# A nanobody against an Actinomadura Asp23/Gls24 family protein

The starting design was a nanobody (VHH) modelled against an Asp23/Gls24 family envelope stress response protein from Actinomadura. All structures and binding outcomes here were predicted, and none was tested by experiment.

Target sequence: MATSLADRIAEAALACPDVTELTAGPRGRVMTRRAGPPLTGVTVGDGEIEVGVVVRYGRPLPEIAEDVRRLIRPLTGDRVIHILIADLADR

Starting nanobody: EVQLLESGGGEVQPGGSLRLSCAASGFLIRDSPMSWYRQAPGKQREWVSVIASEDVILYAESVKGRFTISRDNAKNTLYLQMSSLRAEDTAVYYCAKKYMDYTRGRDYWGQGTLVTVKP

Predicted structure:
């Protein structure tokens, strides 16, 4: 199965142990259109990437965001990475 | 079809070492972050480590400094080198890969390999 860049970014973000799911954000705008259902939680632009995540409570949010950036950085080239933490689970 | 097969588990004394392997097929291991998890009897599954690239590796605090995740892209195989093993490391160890199934994330898991650290 061919995996798009957005799909690979989504997989990488989900590999962060603090991330429980992806989210399109409060306005539903962080997503990528594709054949079939849209991919929730990732937008890939020319110079930027946005990833929306729901995280479990425990570690400081800036540390979680930095780990997510690290996990997806190998896929993103020189693009700016924006991490939106839209909700907390399990607190 | 994605398949993951763990091996290398066994019995060791405290302070000992083991290397776990996870043979992957159906995808290229270099293109996907790969994780190790473990589950001790009666406990919830616990994340151990993830490798996204040779420069991007994360560890759970409980194993940091004792375990090393690595991979061999030519053999399409993930490894977990475990050192300074303790009784609390006794668990079934699983390798895992996330994927998006339509609108939600899913895991591929292997069958697991048992590590027993004797008292």
């Amino acid at each position: 199965m061919a995996t798009s860049l957005a799909d690979r970014i989504a997989e990488a973000a989900l590999a962060c142990p603090d991330v429980t799911e992806l989210t399109a954000g409060p306005r539903g705008r962080v997503m990528t259109r594709r054949a079939g259902p849209p991919l929730t939680g990732v937008t890939v632009g020319d110079g930027e990437i946005e990833v929306g995540v729901v995280v479990r409570y425990g570690r400081p949010l800036p540390e979680i965001a930095e780990d997510v950036r690290r996990l997806i950085r190998p896929l993103t080239g020189d693009r700016v990475i924006h991490i939106l933490i839209a909700d907390l689970a399990d607190r | 079809e994605v398949q993951l097969l763990e091996s290398g588990g066994g019995e060791v004394q405290p302070g000992g070492s083991l290397r776990l392997s996870c043979a992957a097929s159906g995808f290229l291991i270099r293109d996907s972050p790969m994780s190790w998890y473990r589950q001790a009897p009666g406990k919830q599954r616990e994340w151990v480590s993830v490798i996204a690239s040779e420069d991007v590796i994360l560890y759970a605090e409980s194993v940091k400094g004792r375990f090393t995740i690595s991979r061999d892209n030519a053999k399409n195989t993930l490894y977990l080198q475990m050192s300074s093993l303790r009784a609390e490391d006794t668990a079934v160890y699983y390798c895992a890969k996330k994927y998006m199934d339509y609108t939600r994330g899913r895991d591929y898991w292997g069958q697991g390999t048992l590590v027993t650290v004797k008292p």

Numbering runs sequentially along each chain and follows no antibody scheme. The binder's CDR2 lay against target helix residues D67, R70, L71 and P74, while its CDR3 reached target A10, E11, L14, P37 and L39. Binder P33 in CDR1 met target A12 and A15, and framework W47 rested on target P17. Each trial changed the parent sequence, meaning the best nanobody up to that point.

Trial 1. The changes were D to E at position 31 and K to W at position 98. Binder D31 had grazed target R8, and K98, in CDR3, had rested on target L14. The pair was predicted to be strongly deleterious. No reliable binding arrangement emerged, and the two effects could not be separated.

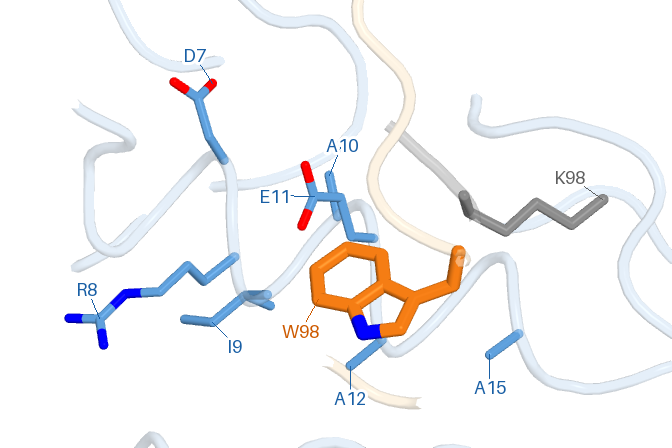
K to W at position 98, overlaid on the parent pose near target D7 through A12 and A15, with the old side chain gray, the new orange and target residues blue. In every panel, a dashed line is a polar contact in that particular model; the text follows the consensus of the predictions, so the two can differ.

Trial 2. P to A at position 33 removed the ring that met target helix residues A12 and A15. Computed binding went down sharply. The binder could not be placed with confidence, perhaps because this version of CDR1 depended on proline's rigidity or shape.

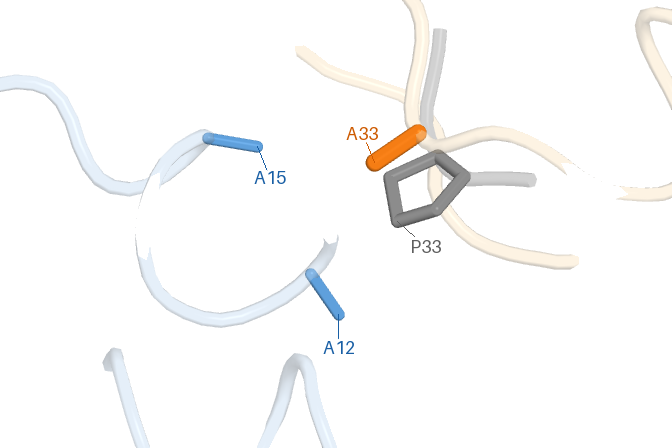
P to A at position 33, beside target A12 and A15.

Trial 3. S to N at position 32 accompanied V to E at position 56. The serine had brushed target E11, and the valine had covered target R70, L71 and P74. The variant greatly underperformed in silico and had no dependable pose. A charge on that largely nonpolar patch was a plausible cause, though neither change was tried alone.

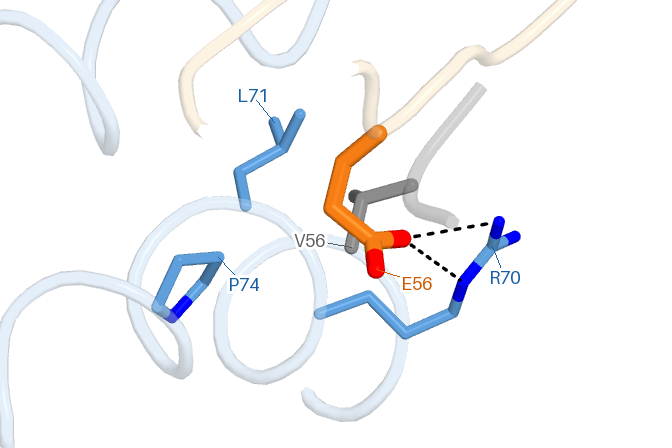
V to E at position 56, beside target R70, L71 and P74.

Trial 4. CDR3 received Y to L at position 99 and Y to Q at position 102, where the tyrosines had respectively skimmed target E11 and leaned on target P37. The pair was predicted to be neutral and was not kept. Neither new residue held a contact, and binder M100 left target L39. Possibly in compensation, binder T103 gained a backbone hydrogen bond with target L22 and contact with T40, while binder R104 formed a salt bridge with target E21.

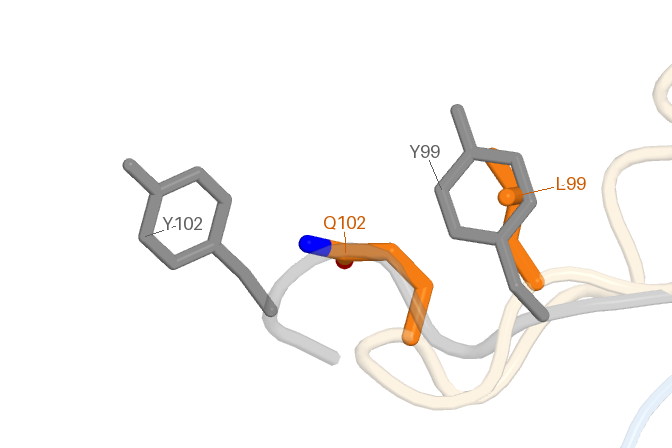
Y to L at position 99 and Y to Q at position 102, with the parent overlaid on the new pose.

Trial 5. L to N at position 58 came with Y to R at position 99. The leucine had lain against target D67 and L71, whereas the tyrosine had only skimmed target E11. The combination was computed to be highly unfavorable, leaving the binder's placement uncertain. Losing nonpolar cover for target L71 may have mattered, but so may the arginine.

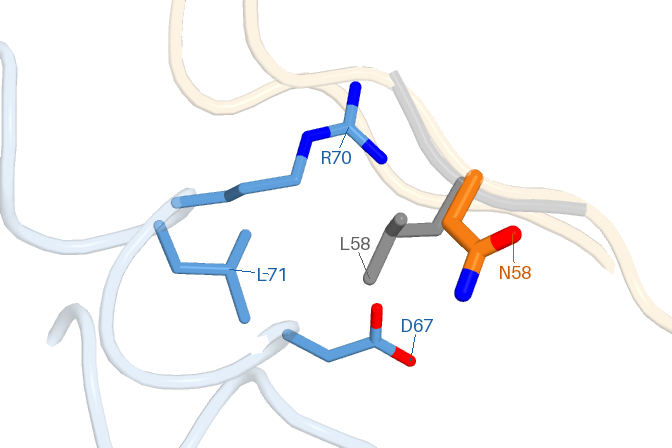
L to N at position 58, overlaid on the parent pose near target D67, R70 and L71.

Trial 6. V to E at position 50 altered a CDR2 residue that touched target L71. It was predicted to destabilize the complex severely. No convincing pose remained, probably because a carboxylate is costly to bury among nonpolar groups.

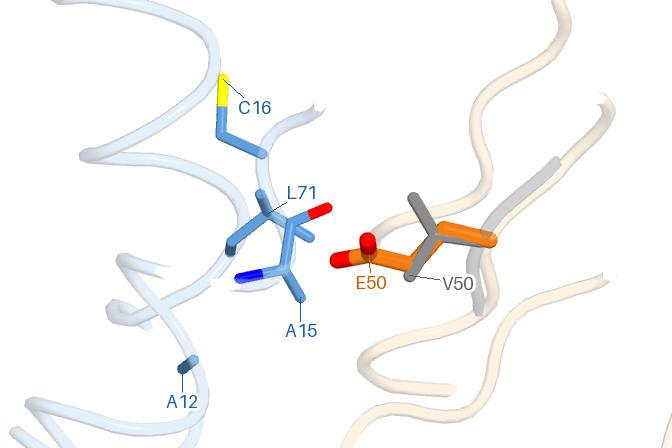
V to E at position 50, overlaid on the parent pose near target A12, A15, C16 and L71.

Trial 7. K to R at position 98 exchanged the basic residue lying on target L14 for another. Computed binding stayed about level, and lysine was retained. Arginine preserved that contact and hydrogen-bonded to the backbone of target L14, V19 and T20. The gain may have been offset as binder S53 left target P74 and binder V56 left target R70.

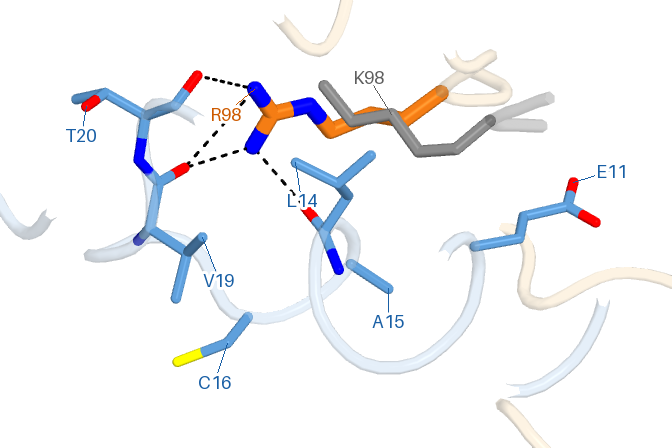
K to R at position 98, near target L14, V19 and T20.

Trial 8. P to M at position 33 put a long, flexible side chain where proline had met target A12 and A15. The change was predicted to be very deleterious. No pose could be trusted, suggesting little room against this helix face.

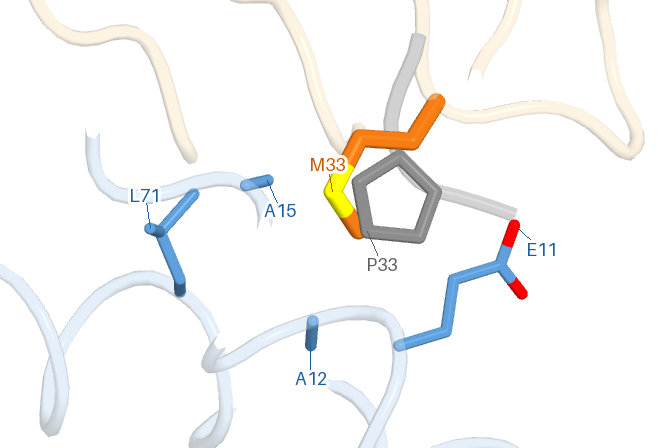
P to M at position 33, near target E11, A12, A15 and L71.

Trial 9. S to A at position 53 removed the hydroxyl from a CDR2 residue touching target P74. The variant outperformed in silico and became the parent sequence. Alanine reached both target P74 and L75, a nonpolar pair that presumably suited a methyl group better. Binder E54 also gained contact with target P74, and binder T103 with target T40.

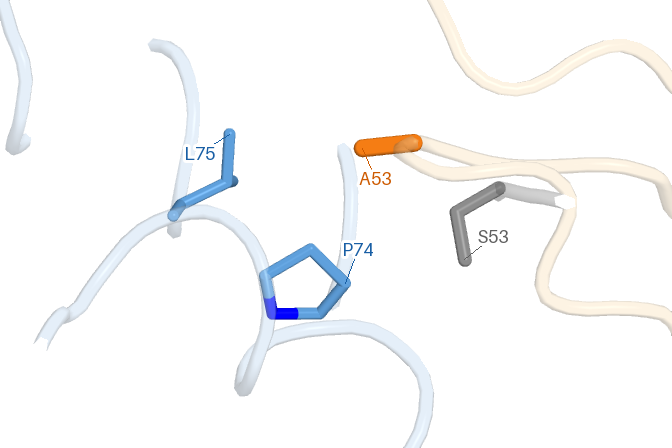
S to A at position 53, beside target P74 and L75.

Trial 10. K to W at position 98, now alone, replaced the lysine on target L14. Computed binding fell steeply. Tryptophan still touched that leucine, but the binder shifted and its M100 lost target L14, L22 and L39. The bulky ring apparently disturbed the neighboring packing.

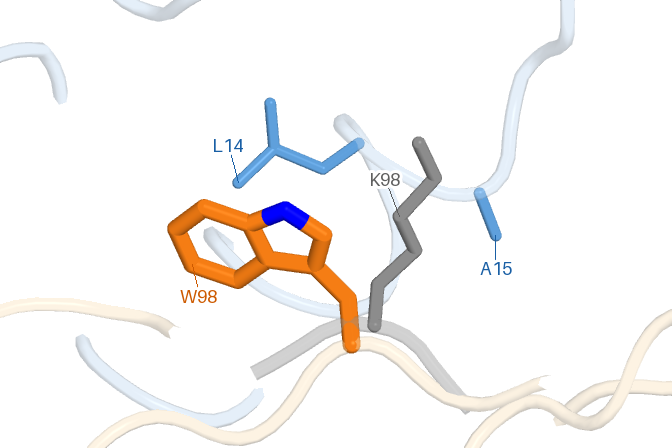
K to W at position 98, beside target L14 and A15.

Trial 11. A to R at position 52 enlarged a CDR2 residue in light contact with target L71. This was computed to be strongly unfavorable. The model settled on no clear pose, likely because a long, charged side chain could not fit so near the helix.

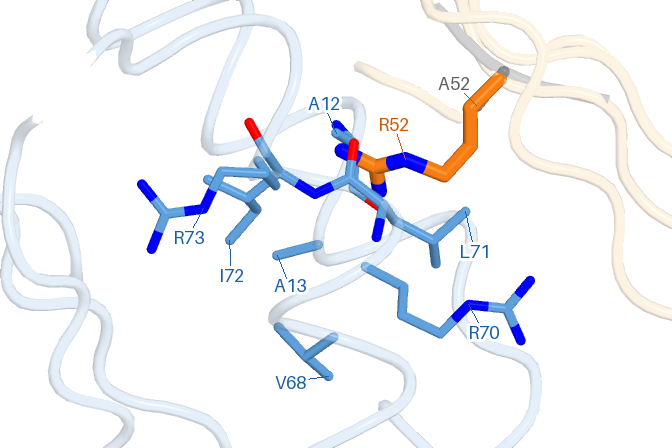
A to R at position 52, overlaid on the parent pose near target A12, V68 and L71.

Trial 12. L to W at position 58 was combined with K to W at position 98. The leucine had contacted target D67 and L71, and the lysine target L14. The pair was predicted to destabilize the complex greatly, and no reliable pose was found. Since the change at 98 had been damaging alone, the effect at 58 remained unknown.

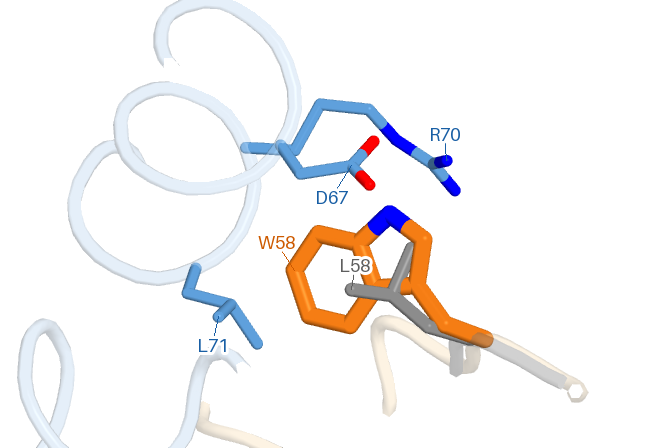
L to W at position 58, overlaid on the parent pose near target D67, R70 and L71.

Trial 13. CDR1 received I to V at position 29 and P to A at position 33. The isoleucine had made no lasting target contact, and the proline by now lay on target E11 and A15. Computed binding went up substantially, and both changes entered the parent sequence. Binder V29 stayed off the target, and A33 kept target A15. Binder E54 gained a salt bridge with target R8, and binder R104 met target E21. Lost were the salt bridge from binder K97 to target E11 and the contacts of binder V56 and M100 with target R70 and L22, respectively. Given trial 2, alanine's effect seemed to depend on binder V29, A53 or both.

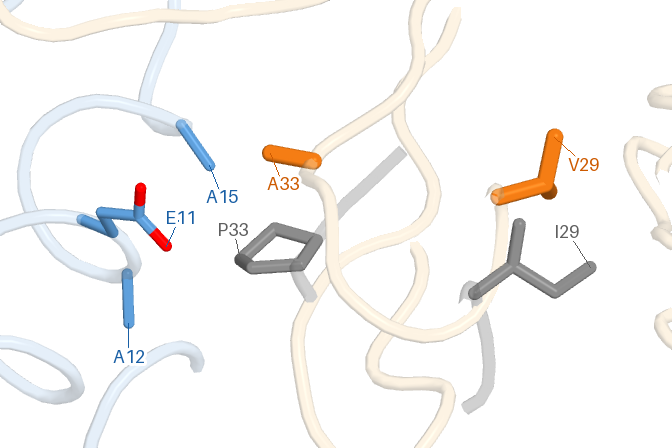
I to V at position 29 and P to A at position 33, with target E11, A12 and A15.

Trial 14. V to E at position 50 was tried in the new parent sequence, where the valine just reached target A15. It was predicted to be severely deleterious. Again no credible pose formed, consistent with a site that resisted buried charge.

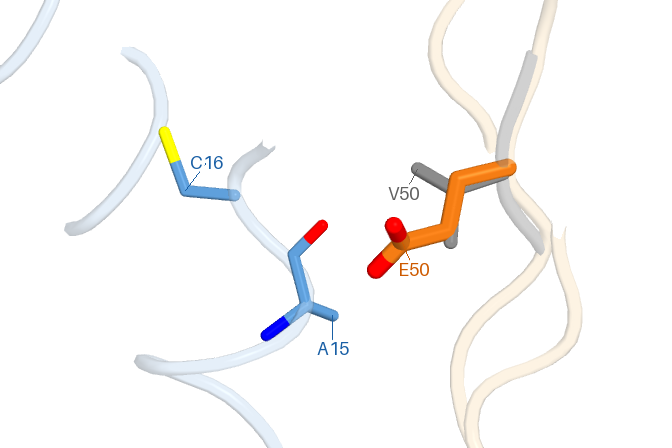
V to E at position 50, overlaid on the parent pose near target A15 and C16.

Trial 15. K to I at position 98 substituted a branched hydrocarbon for the lysine on target L14. The variant underperformed badly in silico and could not be reliably placed. With arginine tolerated and tryptophan not, the site appeared to prefer a slender, flexible, positively charged side chain.

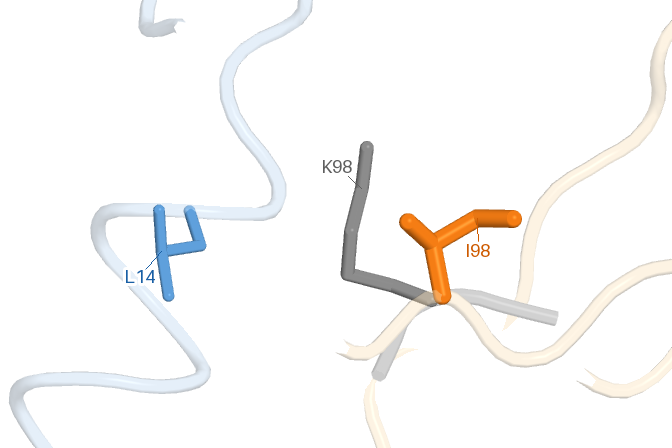
K to I at position 98, beside target L14.

Trial 16. A to V at position 52 joined K to I at position 98. The alanine had grazed target A15 and L71, and the lysine had rested on target L14. The pair was computed to be very unfavorable, with no well-defined pose. Isoleucine alone could account for this, so valine could not be judged.

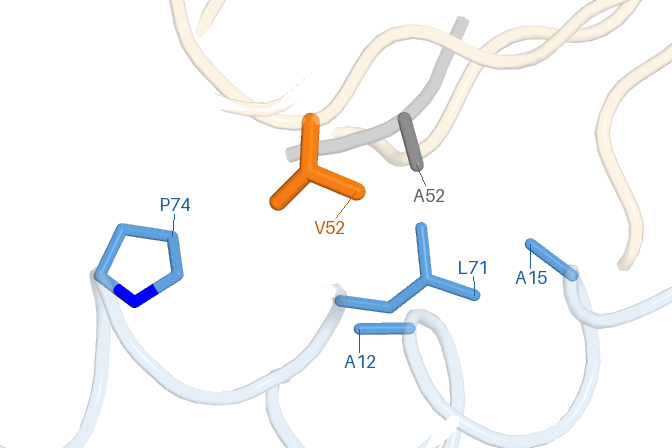
A to V at position 52, near target A12, A15, L71 and P74.

Trial 17. D to G at position 55 removed a CDR2 side chain with no persistent target contact. The change was predicted to be beneficial and was carried forward. Glycine made no steady contact either, but binder E54 reached target L75 and binder V56 regained target R70. Its backbone freedom may have let the loop settle against the helix.

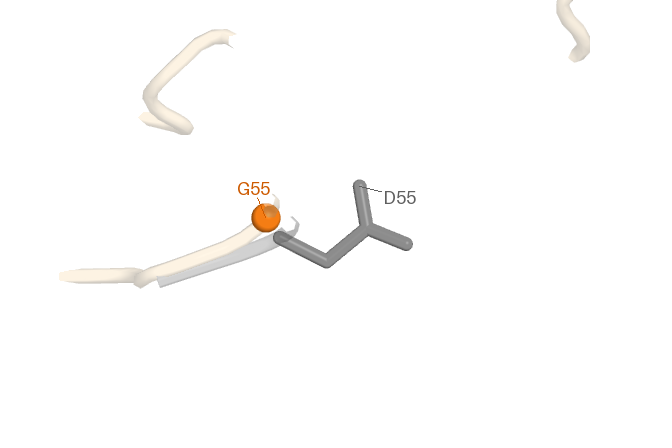
D to G at position 55 of the binder.

Trial 18. R to K at position 104 shortened a CDR3 residue lying against target E21. It was predicted to be neutral and was not adopted. Lysine made the same contact, suggesting that either basic residue suited this acidic neighbor.

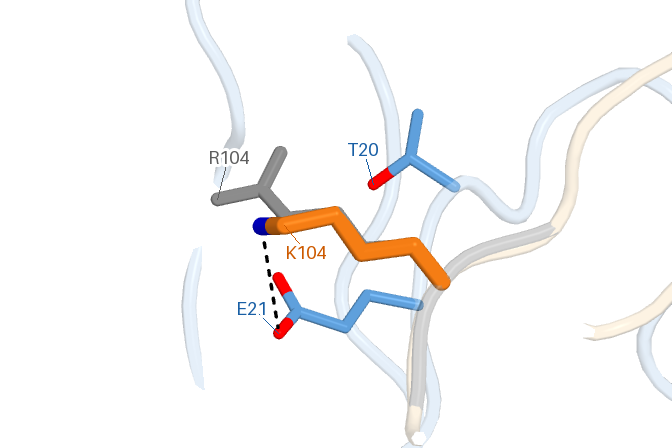
R to K at position 104, beside target T20 and E21.

Trial 19. L to V at position 58 was paired with T to V at position 103. The leucine had covered target D67 and L71. The threonine had touched target E21 and T40 and hydrogen-bonded to target E21 and, backbone to backbone, L22. Computed binding dropped markedly. Binder V58 kept only target L71. Binder V103 retained the backbone bond and lay on target L22 and T40, but lost E21. Shorter reach at 58, the missing hydroxyl at 103, or both could have been responsible.

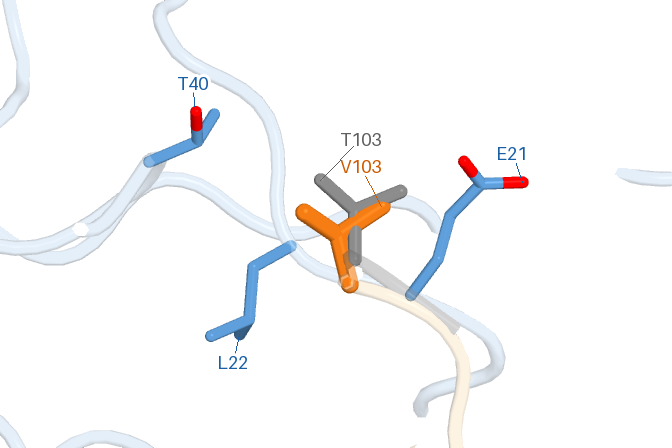
T to V at position 103, beside target E21, L22 and T40.

The best design came from trial 17 and far outperformed the start in silico, with a confidently predicted interface. It carried I to V at position 29, P to A at position 33, S to A at position 53 and D to G at position 55.

Final nanobody: EVQLLESGGGEVQPGGSLRLSCAASGFLVRDSAMSWYRQAPGKQREWVSVIAAEGVILYAESVKGRFTISRDNAKNTLYLQMSSLRAEDTAVYYCAKKYMDYTRGRDYWGQGTLVTVKP

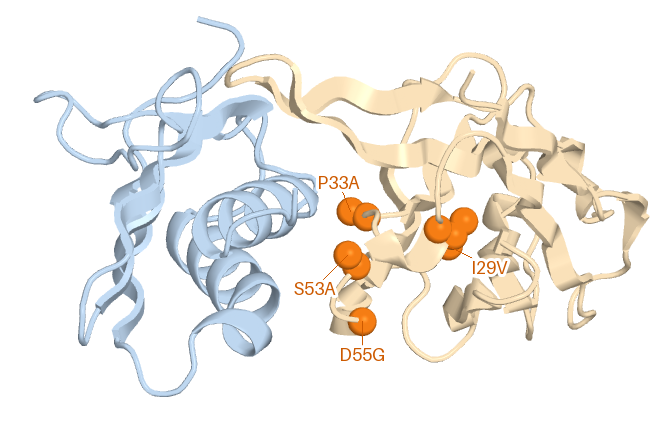
The final complex, with the target pale blue, the binder pale orange and side chains that differ from the start as orange spheres.

The predictions favored a binder with nonpolar V56 and L58 over the target helix around L71, supported by a backbone hydrogen bond from binder I57 to target R70 and a salt bridge from binder E54 to target R8. Small residues suited binder positions 53 and 55, and alanine suited 33 only alongside V29 and A53. Binder W47 covered target P17, while target L14 was best served by binder M100 and a flexible basic residue at 98. Binder T103 and G105 formed backbone hydrogen bonds with target strand residues L22 and T20, with either arginine or lysine between them. The predictions disfavored glutamate at binder position 50, arginine at 52, methionine at 33, and tryptophan or isoleucine at 98. Less certainly, since these were tried only in pairs, they also argued against polar residues at 56 or 58 and valine at 58 or 103.